Notebook on a minibinder for a Paenibacillus MarR-family regulator

The target is a transcriptional regulator of the MarR family from an unclassified Paenibacillus; the sequence shown may be one domain of it.

Target sequence: MKTINEMRTGALLRSAYQEVAKIINQKMESVGYEDIRTTHTPVLQPLYFSDSGLTATELAERSGITKQSMGELVKYLERQGYIHREKSQKDLRAWLIVLTPKGIEMMNKLYGIVTELDEEFAKKFGEESFSDLRDKLLNFIPIVQTINKR

Starting binder, a 93-residue minibinder: SEARARLMRELDFFAGFIMYNFLRVSPELAQEALEFYHAVRRYAKEGDREAARRAREKYRRVRELLAREPRMERAVRFLDELFEEFEEAVRAS

A model of the two together, with the target as the first chain:
């Protein structure tokens, strides 16, 4: 059995994210979005930040999940009324996935929750300490990506 | 100040947008955007003029790379507005 001081970085990151995700999911439930979890963000976040819709292939590529898994997430979110498909004006054979008005309203709430949570983190950790943590995490991601080259 | 805080929140949003959309498909864009982010933050925290010069260099590079991506005209406009706020902060210091 490993002691707490032998916990490796990957396990620490997963544990920290799990606690953050739990808070986000609880807050979304409290404002009426019981059918949305942080596990849906691979579809929702790219769409929320984009100028236009994205294809399912683009979503899968950007999120790093399989096309099959992306298809399942898209089907679920479409059934719940948060996204729909529109025909691309530039490529008439392509279907773009876009947020519905319900989806936009939900994402506005989710973004507000995440923003407020980060502000609370900054208060609890101290502004400089939390800012430093964010900087280190942002630097860490590309380093890991470089190591993962094949 | 309040203007600096607003600049930093907008910078954080832009960095997130880049990382969520481009980390896996355009790593060069993600890396250059991260370097722009850190240069702006260093200037905002320390008033470091070399950080300001690096921020300008990285802005131009990020803008070039982002413009190559499809359907990103609004994102380029957002980057330009963010950079203008940064330049206003530099002039005011």
């Amino acid at each position: 059995m490993k002691t707490i001081n032998e916990m490796r970085t990957g396990a620490l990151l997963r544990s920290a994210y799990q606690e953050v995700a739990k808070i986000i999911n609880q807050k979304m439930e409290s404002v009426g979005y019981e059918d949305i979890r942080t596990t849906h963000t691979p579809v929702l976040q790219p769409l929320y930040f984009s100028d236009s819709g994205l294809t399912a292939t683009e979503l899968a590529e950007r999120s790093g999940i399989t096309k099959q898994s992306m298809g399942e997430l898209v089907k679920y979110l479409e059934r719940q009324g948060y996204i729909h498909r529109e025909k691309s004006q530039k490529d008439l054979r392509a279907w773009l996935i876009v947020l519905t008005p319900k989806g936009i309203e939900m994402m506005n709430k989710l973004y507000g929750i995440v923003t407020e949570l980060d502000e609370e983190f900054a208060k609890k950790f101290g502004e400089e300490s939390f800012s430093d943590l964010r900087d280190k995490l942002l630097n860490f991601i590309p380093i890991v990506q470089t190591i993962n080259k094949r | 100040s309040e203007a600096r805080a607003r600049l930093m929140r907008e910078l954080d949003f832009f960095a997130g947008f880049i990382m969520y959309n481009f980390l896996r498909v355009s790593p060069e864009l993600a890396q250059e955007a991260l370097e722009f982010y850190h240069a702006v933050r260093r200037y905002a925290k320390e008033g470091d003029r070399e950080a300001a010069r690096r921020a300008r260099e990285k802005y131009r590079r990020v803008r070039e790379l982002l413009a190559r991506e499809p359907r990103m005209e609004r994102a380029v406009r957002f980057l330009d507005e963010l950079f203008e706020e940064f330049e206003e902060a530099v002039r005011a210091s």

Every structure here is a computed model, and every effect on binding is a computational call, drawn from how a structure prediction model scored the interface; nothing has been measured.

The first design makes three changes to the starting binder, which serves as the parent: glutamate in place of Asp12, threonine in place of Arg24 and arginine in place of His38. Its predicted binding trails that of the parent. Asp12 and Arg24 sit on helix 1, His38 on helix 2. Glu12 keeps the salt bridge to the target's Arg134. Thr24 loses the hydrogen bond that Arg24 made to the backbone of the target's Ser63, along with its packing there and on Gly64. Arg38 still hydrogen-bonds the target's Asn139 but no longer rests against Asp135 and Asn139. The lost contacts may explain the result, though three changes at once cannot be told apart. The parent stays.

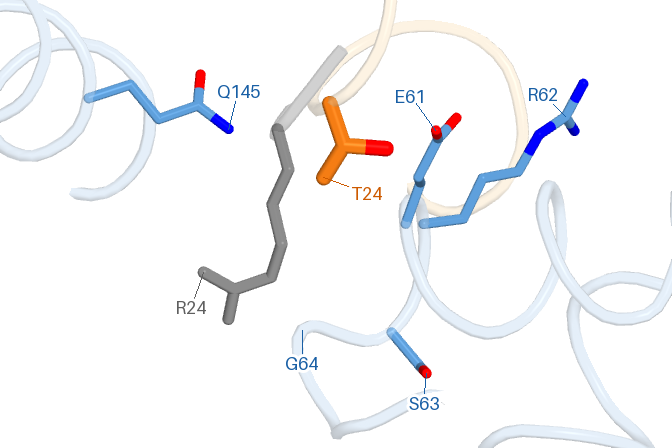
Close-up of threonine in place of Arg24, with the target's Glu61, Arg62, Ser63, Gly64 and Gln145; the old side chain is gray, the new one orange and the target's residues blue. Throughout, dashed lines are the polar contacts of just the one model drawn; the text follows the consensus of the predictions, so the two can differ.

The next design tests threonine in place of Arg24 alone. With this change, the binder is predicted to bind the target just as tightly as the parent. Thr24 makes only slight contact with the target's Gln145, and the whole pose shifts. The binder's Phe17 now rests against the target's Tyr111 and Thr115, and Ile18 against Phe49, while Phe13 and Phe17 leave Phe49 and Asn21 gives up its hydrogen bond to Arg62. These gains and losses may roughly cancel. The loss in the first design therefore probably owes something to its other changes. The parent stays.

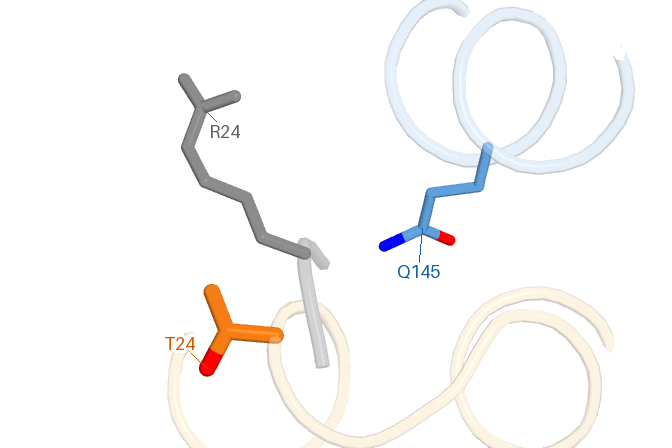
Close-up of threonine in place of Arg24, with the old binder laid onto the new pose and the target's Gln145 drawn.

Next comes tyrosine in place of Pro27, on helix 2. With this change, the complex with the target is predicted to form less readily than the parent's. Pro27 only grazes the target's Gln145, whereas Tyr27 lies against Pro142. Nearby, the binder's Leu23 also reaches Pro142 but loses its backbone hydrogen bond to Gln145, Arg24 leaves Gly64 and His38 leaves Asn139. The larger ring finds a surface of its own, perhaps at the expense of its neighbors. The parent stays.

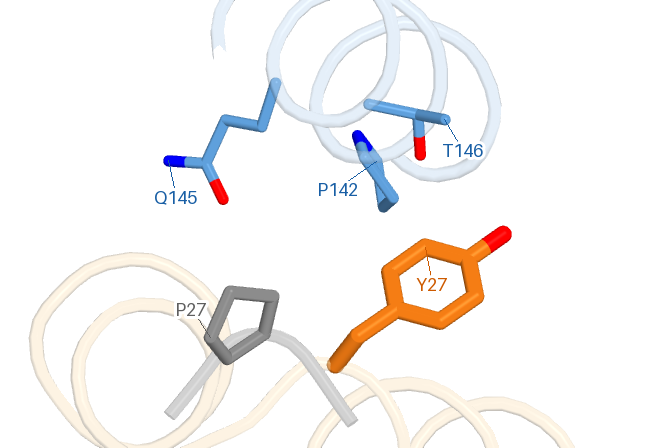
Close-up of tyrosine in place of Pro27, with the target's Pro142, Gln145 and Thr146.

Two changes follow together: serine in place of Leu23 on helix 1, and glutamate in place of Arg41 on helix 2. The resulting design is predicted to be about as tight a binder as the parent. Leu23 packs on the target's Ile141 and Gln145; Ser23 trades that for a hydrogen bond to Gln145. Arg41 has a salt bridge with the target's Asp135 and a hydrogen bond to Ser131, while Glu41 sets a like charge near Asp135. That should cost something, but a new salt bridge between the binder's Arg9 and the target's Glu119 may help offset it. The parent stays.

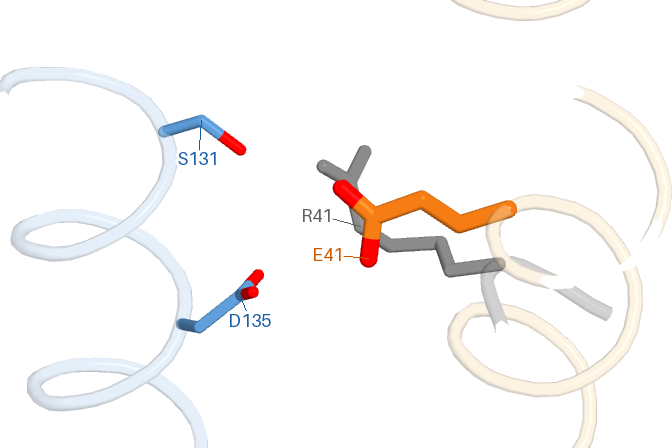
Close-up of glutamate in place of Arg41, with the target's Ser131 and Asp135.

At the same helix 2 position, the next design has lysine in place of Arg41. This variant shows improved predicted binding to the target. Lys41 keeps everything Arg41 had: the salt bridge and packing with the target's Asp135 and the hydrogen bond to Ser131. Elsewhere, the binder's Arg24 gains a hydrogen bond to the backbone of Arg62 as Asn21 loses its own to that residue. The contacts do not clearly explain the gain. This design becomes the parent.

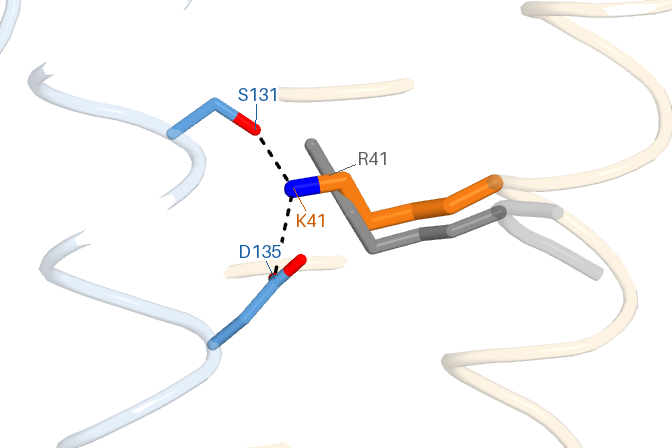
Close-up of lysine in place of Arg41, with the target's Ser131 and Asp135.

Now isoleucine takes the place of Phe13 on helix 1, and arginine that of Glu69 in the loop before helix 4. Predicted binding trails that of the parent. Phe13 rests against the target's Phe49 and Tyr111; Ile13 keeps only Tyr111. Glu69 lies lightly by the target's Arg62, and Arg69 makes no steady contact. The smaller, non-aromatic side chain probably fills less of the space between the two target rings, though the change at 69 may contribute. The parent stays.

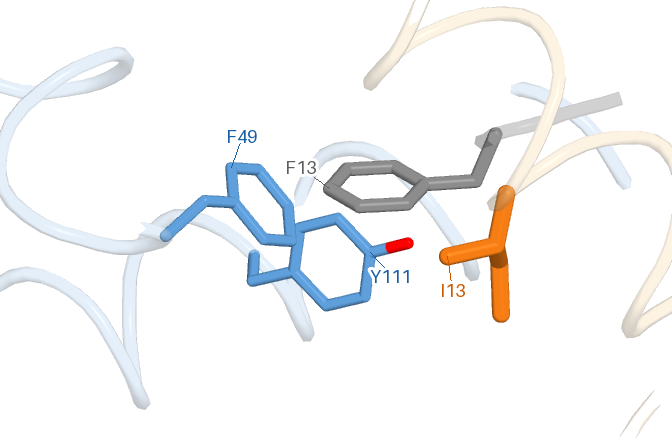
Close-up of isoleucine in place of Phe13, with the target's Phe49 and Tyr111.

The next pair is tyrosine in place of Phe13 and phenylalanine in place of Tyr37, the latter on helix 2. With both, the binder is predicted to bind the target far less tightly than the parent. Tyr13 has only light contact with the target's Phe49 and Tyr111. Phe37 still lies against Leu138 but loses the hydrogen bond and packing that Tyr37 has with Asp135. One change adds a hydroxyl and the other removes one, and neither seems to suit its surroundings, though their shares are unknown. The parent stays.

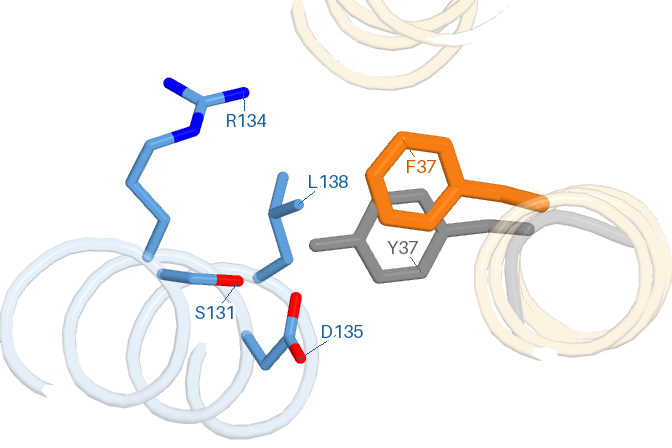
Close-up of phenylalanine in place of Tyr37, with the target's Ser131, Arg134, Asp135 and Leu138.

Phenylalanine in place of Tyr37 returns, now with tryptophan in place of Tyr20 on helix 1. The complex is predicted to form less readily than the parent's. Trp20 keeps the packing on the target's Gln45 and adds Pro42, so position 20 gains contact. Phe37 again keeps Leu138 and loses Asp135. The missing hydrogen bond is a plausible cause, but the bulkier tryptophan cannot be cleared. The parent stays.

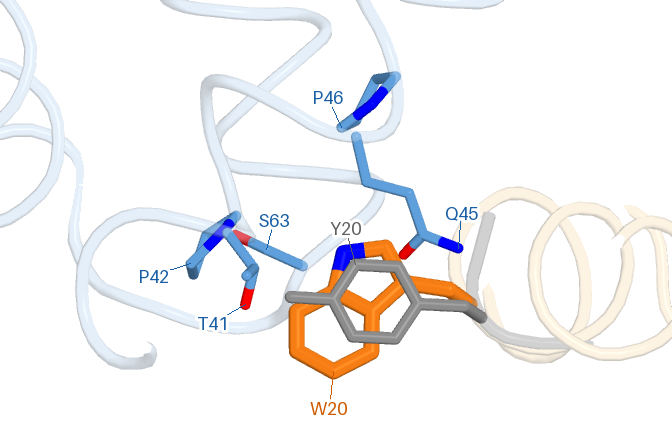
Close-up of tryptophan in place of Tyr20, with the target's Thr41, Pro42, Gln45, Pro46 and Ser63.

Position 23 on helix 1 is next, with aspartate in place of Leu23. The resulting design is predicted to be a looser binder than the parent. Leu23 lies against the target's Ile141, Pro142 and Gln145; Asp23 holds no steady contact, and the binder settles in a different pose. A charged side chain is probably a poor match for a patch that includes isoleucine and proline. The parent stays.

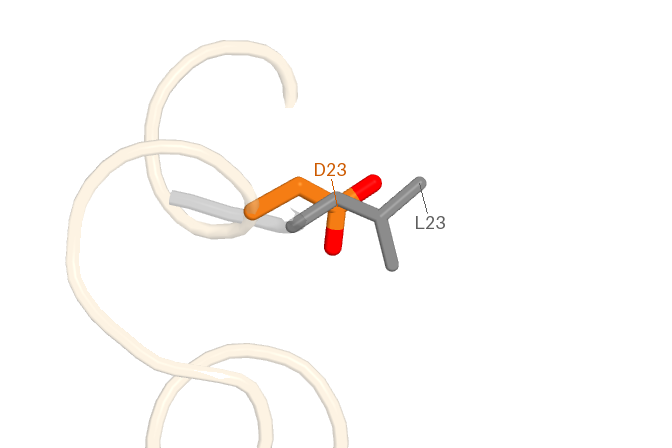
Close-up of aspartate in place of Leu23, with the old binder laid onto the new pose and no target residue close enough to be drawn.

The following design has phenylalanine in place of Asn21 on helix 1 and arginine in place of Glu69 in the loop. It shows strongly reduced predicted binding to the target. In the parent, Asn21 rests against the target's Pro46 and Glu69 lies lightly by Arg62. For the variant, the model offers no placement reliable enough to read contacts from, so the cause stays open. The parent stays.

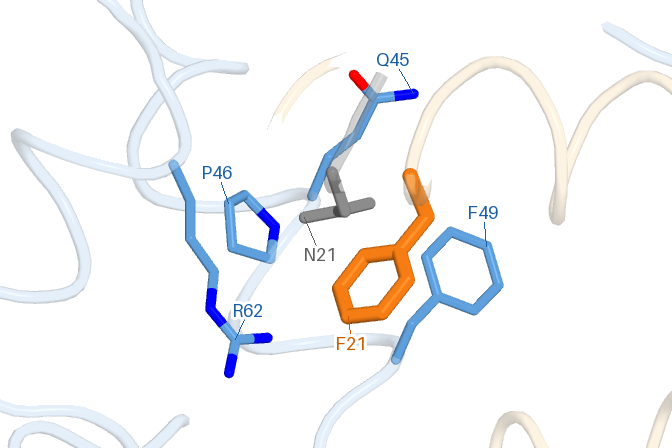
Close-up of phenylalanine in place of Asn21, with the target's Gln45, Pro46, Phe49 and Arg62.

Three phenylalanines now arrive together, in place of Arg4 and Asp12 on helix 1 and of His38 on helix 2. Predicted binding surpasses that of the parent. Position 4 has no steady target contact before or after. Asp12 has a salt bridge, a backbone hydrogen bond and packing with the target's Arg134; Phe12 gives up the first two but lies against both Arg134 and Leu138. His38 packs on Asp135 and hydrogen-bonds Asn139, while Phe38 packs on both. The added nonpolar surface may outweigh the lost polar contacts, but no single change can be credited. This design becomes the parent.

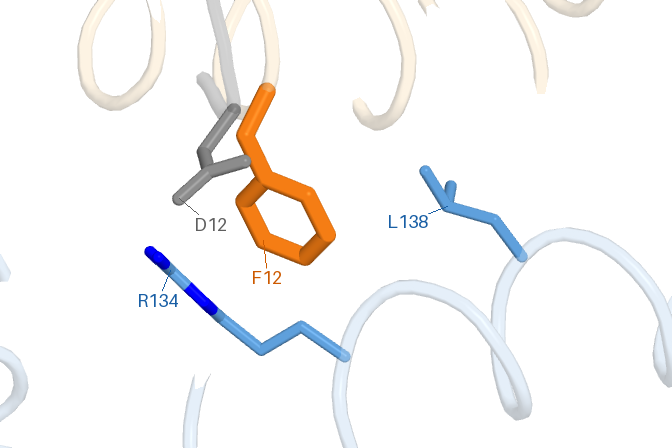
Close-up of phenylalanine in place of Asp12, with the target's Arg134 and Leu138.

Two more helix 1 changes come next: aspartate in place of Glu10 and glutamate in place of Tyr20. With them, the binder is predicted to bind the target more tightly than the parent. Position 10 has no steady target contact in either version. Tyr20 hydrogen-bonds the target's Thr41 and packs on Pro42 and Gln45; Glu20 keeps only Gln45, now through a hydrogen bond. The binder's Arg9 also gains a salt bridge with the target's Glu119, which may help, though the two changes are not separated. This design becomes the parent.

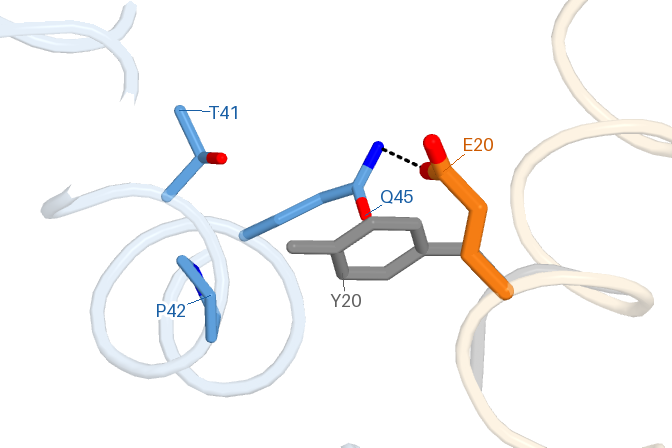
Close-up of glutamate in place of Tyr20, with the target's Thr41, Pro42 and Gln45.

Threonine in place of Arg24 is tried again, this time with phenylalanine in place of Tyr37. The complex is predicted to form less readily than the parent's. Thr24 leaves the target's Ser63 and Gly64 for a slight contact with Gln145, and Phe37 once more loses Asp135 while keeping Leu138. Because the threonine alone made little difference in the starting binder, the lost tyrosine hydroxyl is the likelier cause, although the background has changed since. The parent stays.

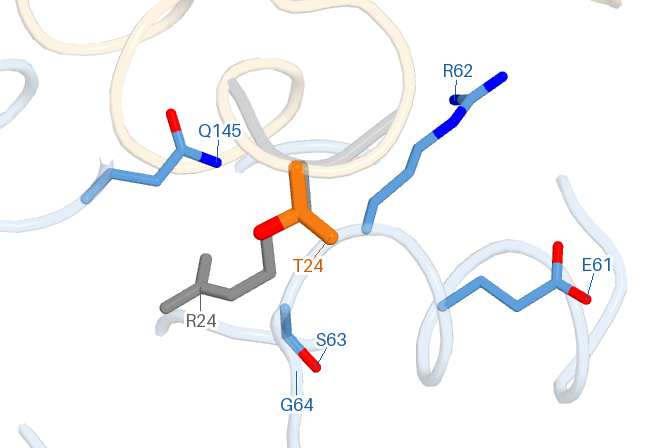
Close-up of threonine in place of Arg24, with the target's Glu61, Arg62, Ser63, Gly64 and Gln145.

Attention moves to the loop and the start of helix 4, with tyrosine in place of Arg71 and histidine in place of Glu73. The resulting design is predicted to be a looser binder than the parent. Arg71 has a salt bridge with the target's Glu58 and a side-chain hydrogen bond to the backbone of Gly53. Tyr71 loses both, though it packs on Ser52, Gly53, Leu54 and Leu96. His73 still bonds and packs with Asp51 but loses Ser52. Losing the positive charge opposite Glu58 is a plausible cause, not an isolated one. The parent stays.

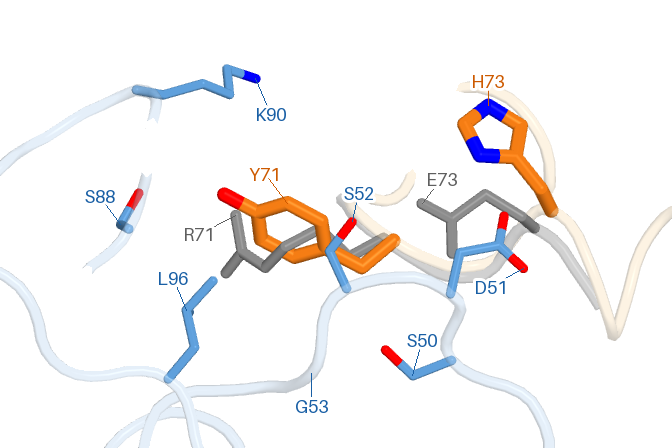
Close-up of tyrosine in place of Arg71 and histidine in place of Glu73, with the target's Ser50, Asp51, Ser52, Gly53, Ser88, Lys90 and Leu96.

The next design combines tyrosine in place of Phe12, arginine in place of Phe13 and methionine in place of Glu73. It shows reduced predicted binding to the target. Tyr12 keeps the packing on the target's Arg134 and Leu138. Arg13 holds Tyr111 but loses Phe49. Met73 still packs on Asp51 and bonds it through its backbone, but loses the side-chain hydrogen bonds to Ser52 and to the backbone of Asp51. Replacing an aromatic ring with a charged chain between two target rings may be part of the cause. The parent stays.

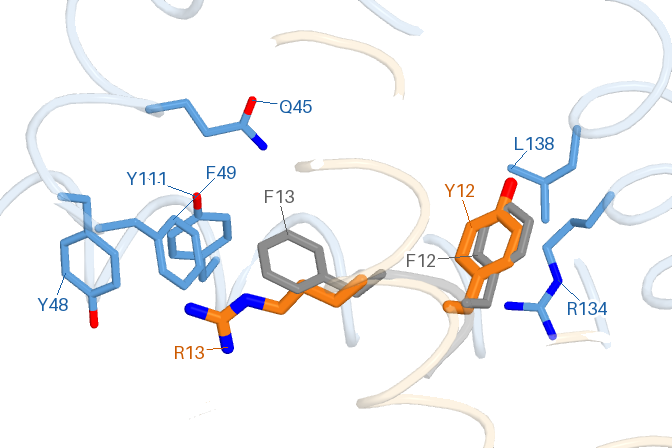
Close-up of arginine in place of Phe13 and tyrosine in place of Phe12, with the target's Gln45, Tyr48, Phe49, Tyr111, Arg134 and Leu138.

Another helix 1 pair puts glutamate in place of Ala15 and threonine in place of Leu23. Predicted binding trails that of the parent by a wide margin. In the parent, Ala15 lies against the target's Leu138, and Leu23 against Ile141, Pro142 and Gln145. The model gives no trustworthy placement for the variant, so its contacts cannot be read. A charge facing Leu138 is a plausible problem, but the pair is not separated. The parent stays.

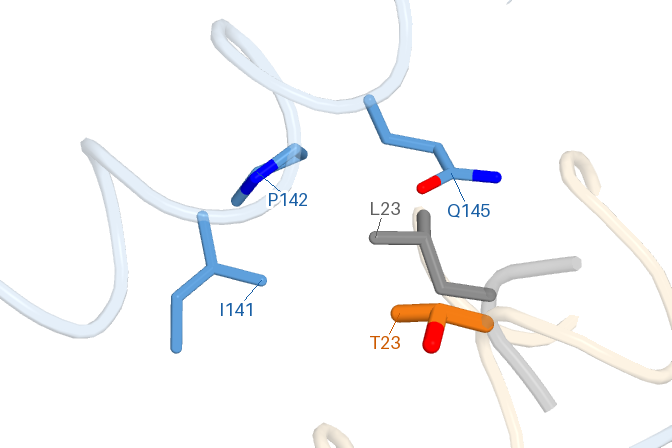
Close-up of threonine in place of Leu23, with the variant laid onto the earlier design's pose and the target's Ile141, Pro142 and Gln145 drawn.

The best design overall is therefore the one that introduced Asp10 and Glu20, which also carries Phe4, Phe12, Phe38 and Lys41. It is predicted to bind far more tightly than the starting binder.

Final binder sequence: SEAFARLMRDLFFFAGFIMENFLRVSPELAQEALEFYFAVKRYAKEGDREAARRAREKYRRVRELLAREPRMERAVRFLDELFEEFEEAVRAS

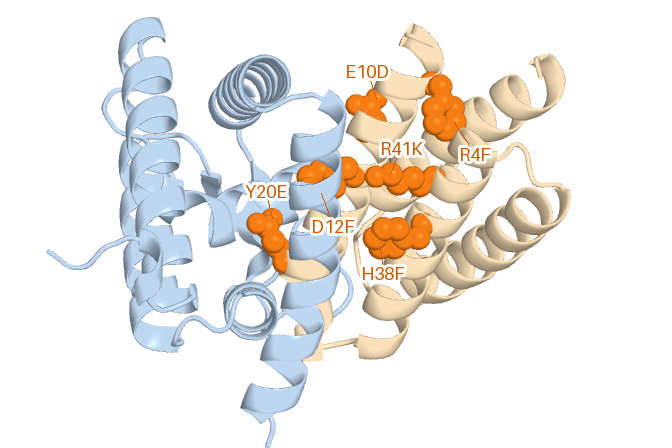
The whole final complex, with the target in pale blue, the binder in pale orange and the side chains that differ from the start as orange spheres.

What this target wants, as far as the predictions go, is a mostly nonpolar helix 1 with polar contacts around it. They favor phenylalanine at position 13, against the target's Phe49 and Tyr111: isoleucine, tyrosine and arginine all came in losing designs, though never alone. At position 23 they favor leucine against Ile141 and Pro142. Aspartate alone was worse, yet serine held level beside another change, so polarity is not ruled out there. Small Ala15 against Leu138 is best left alone, and so is Asn21 near Gln45 and Pro46, though the evidence for both comes from paired changes.

On helix 2, the predictions favor lysine at 41, facing Asp135 and Ser131, and probably tyrosine at 37, whose hydrogen bond to Asp135 was lost in three losing designs. Phenylalanine at 12 and 38 and glutamate at 20 came in with winning groups, so their separate worth is unknown. Pro27 is better kept than replaced by tyrosine. Position 24 looks tolerant, since threonine alone changed little.

Around the target's loop, Arg71 opposite Glu58 and Glu73 beside Ser52 are worth keeping, again on combined evidence. The broader caution is that a new contact is no guarantee of a better binder: Tyr27 and Trp20 both gained packing in designs predicted to bind less well.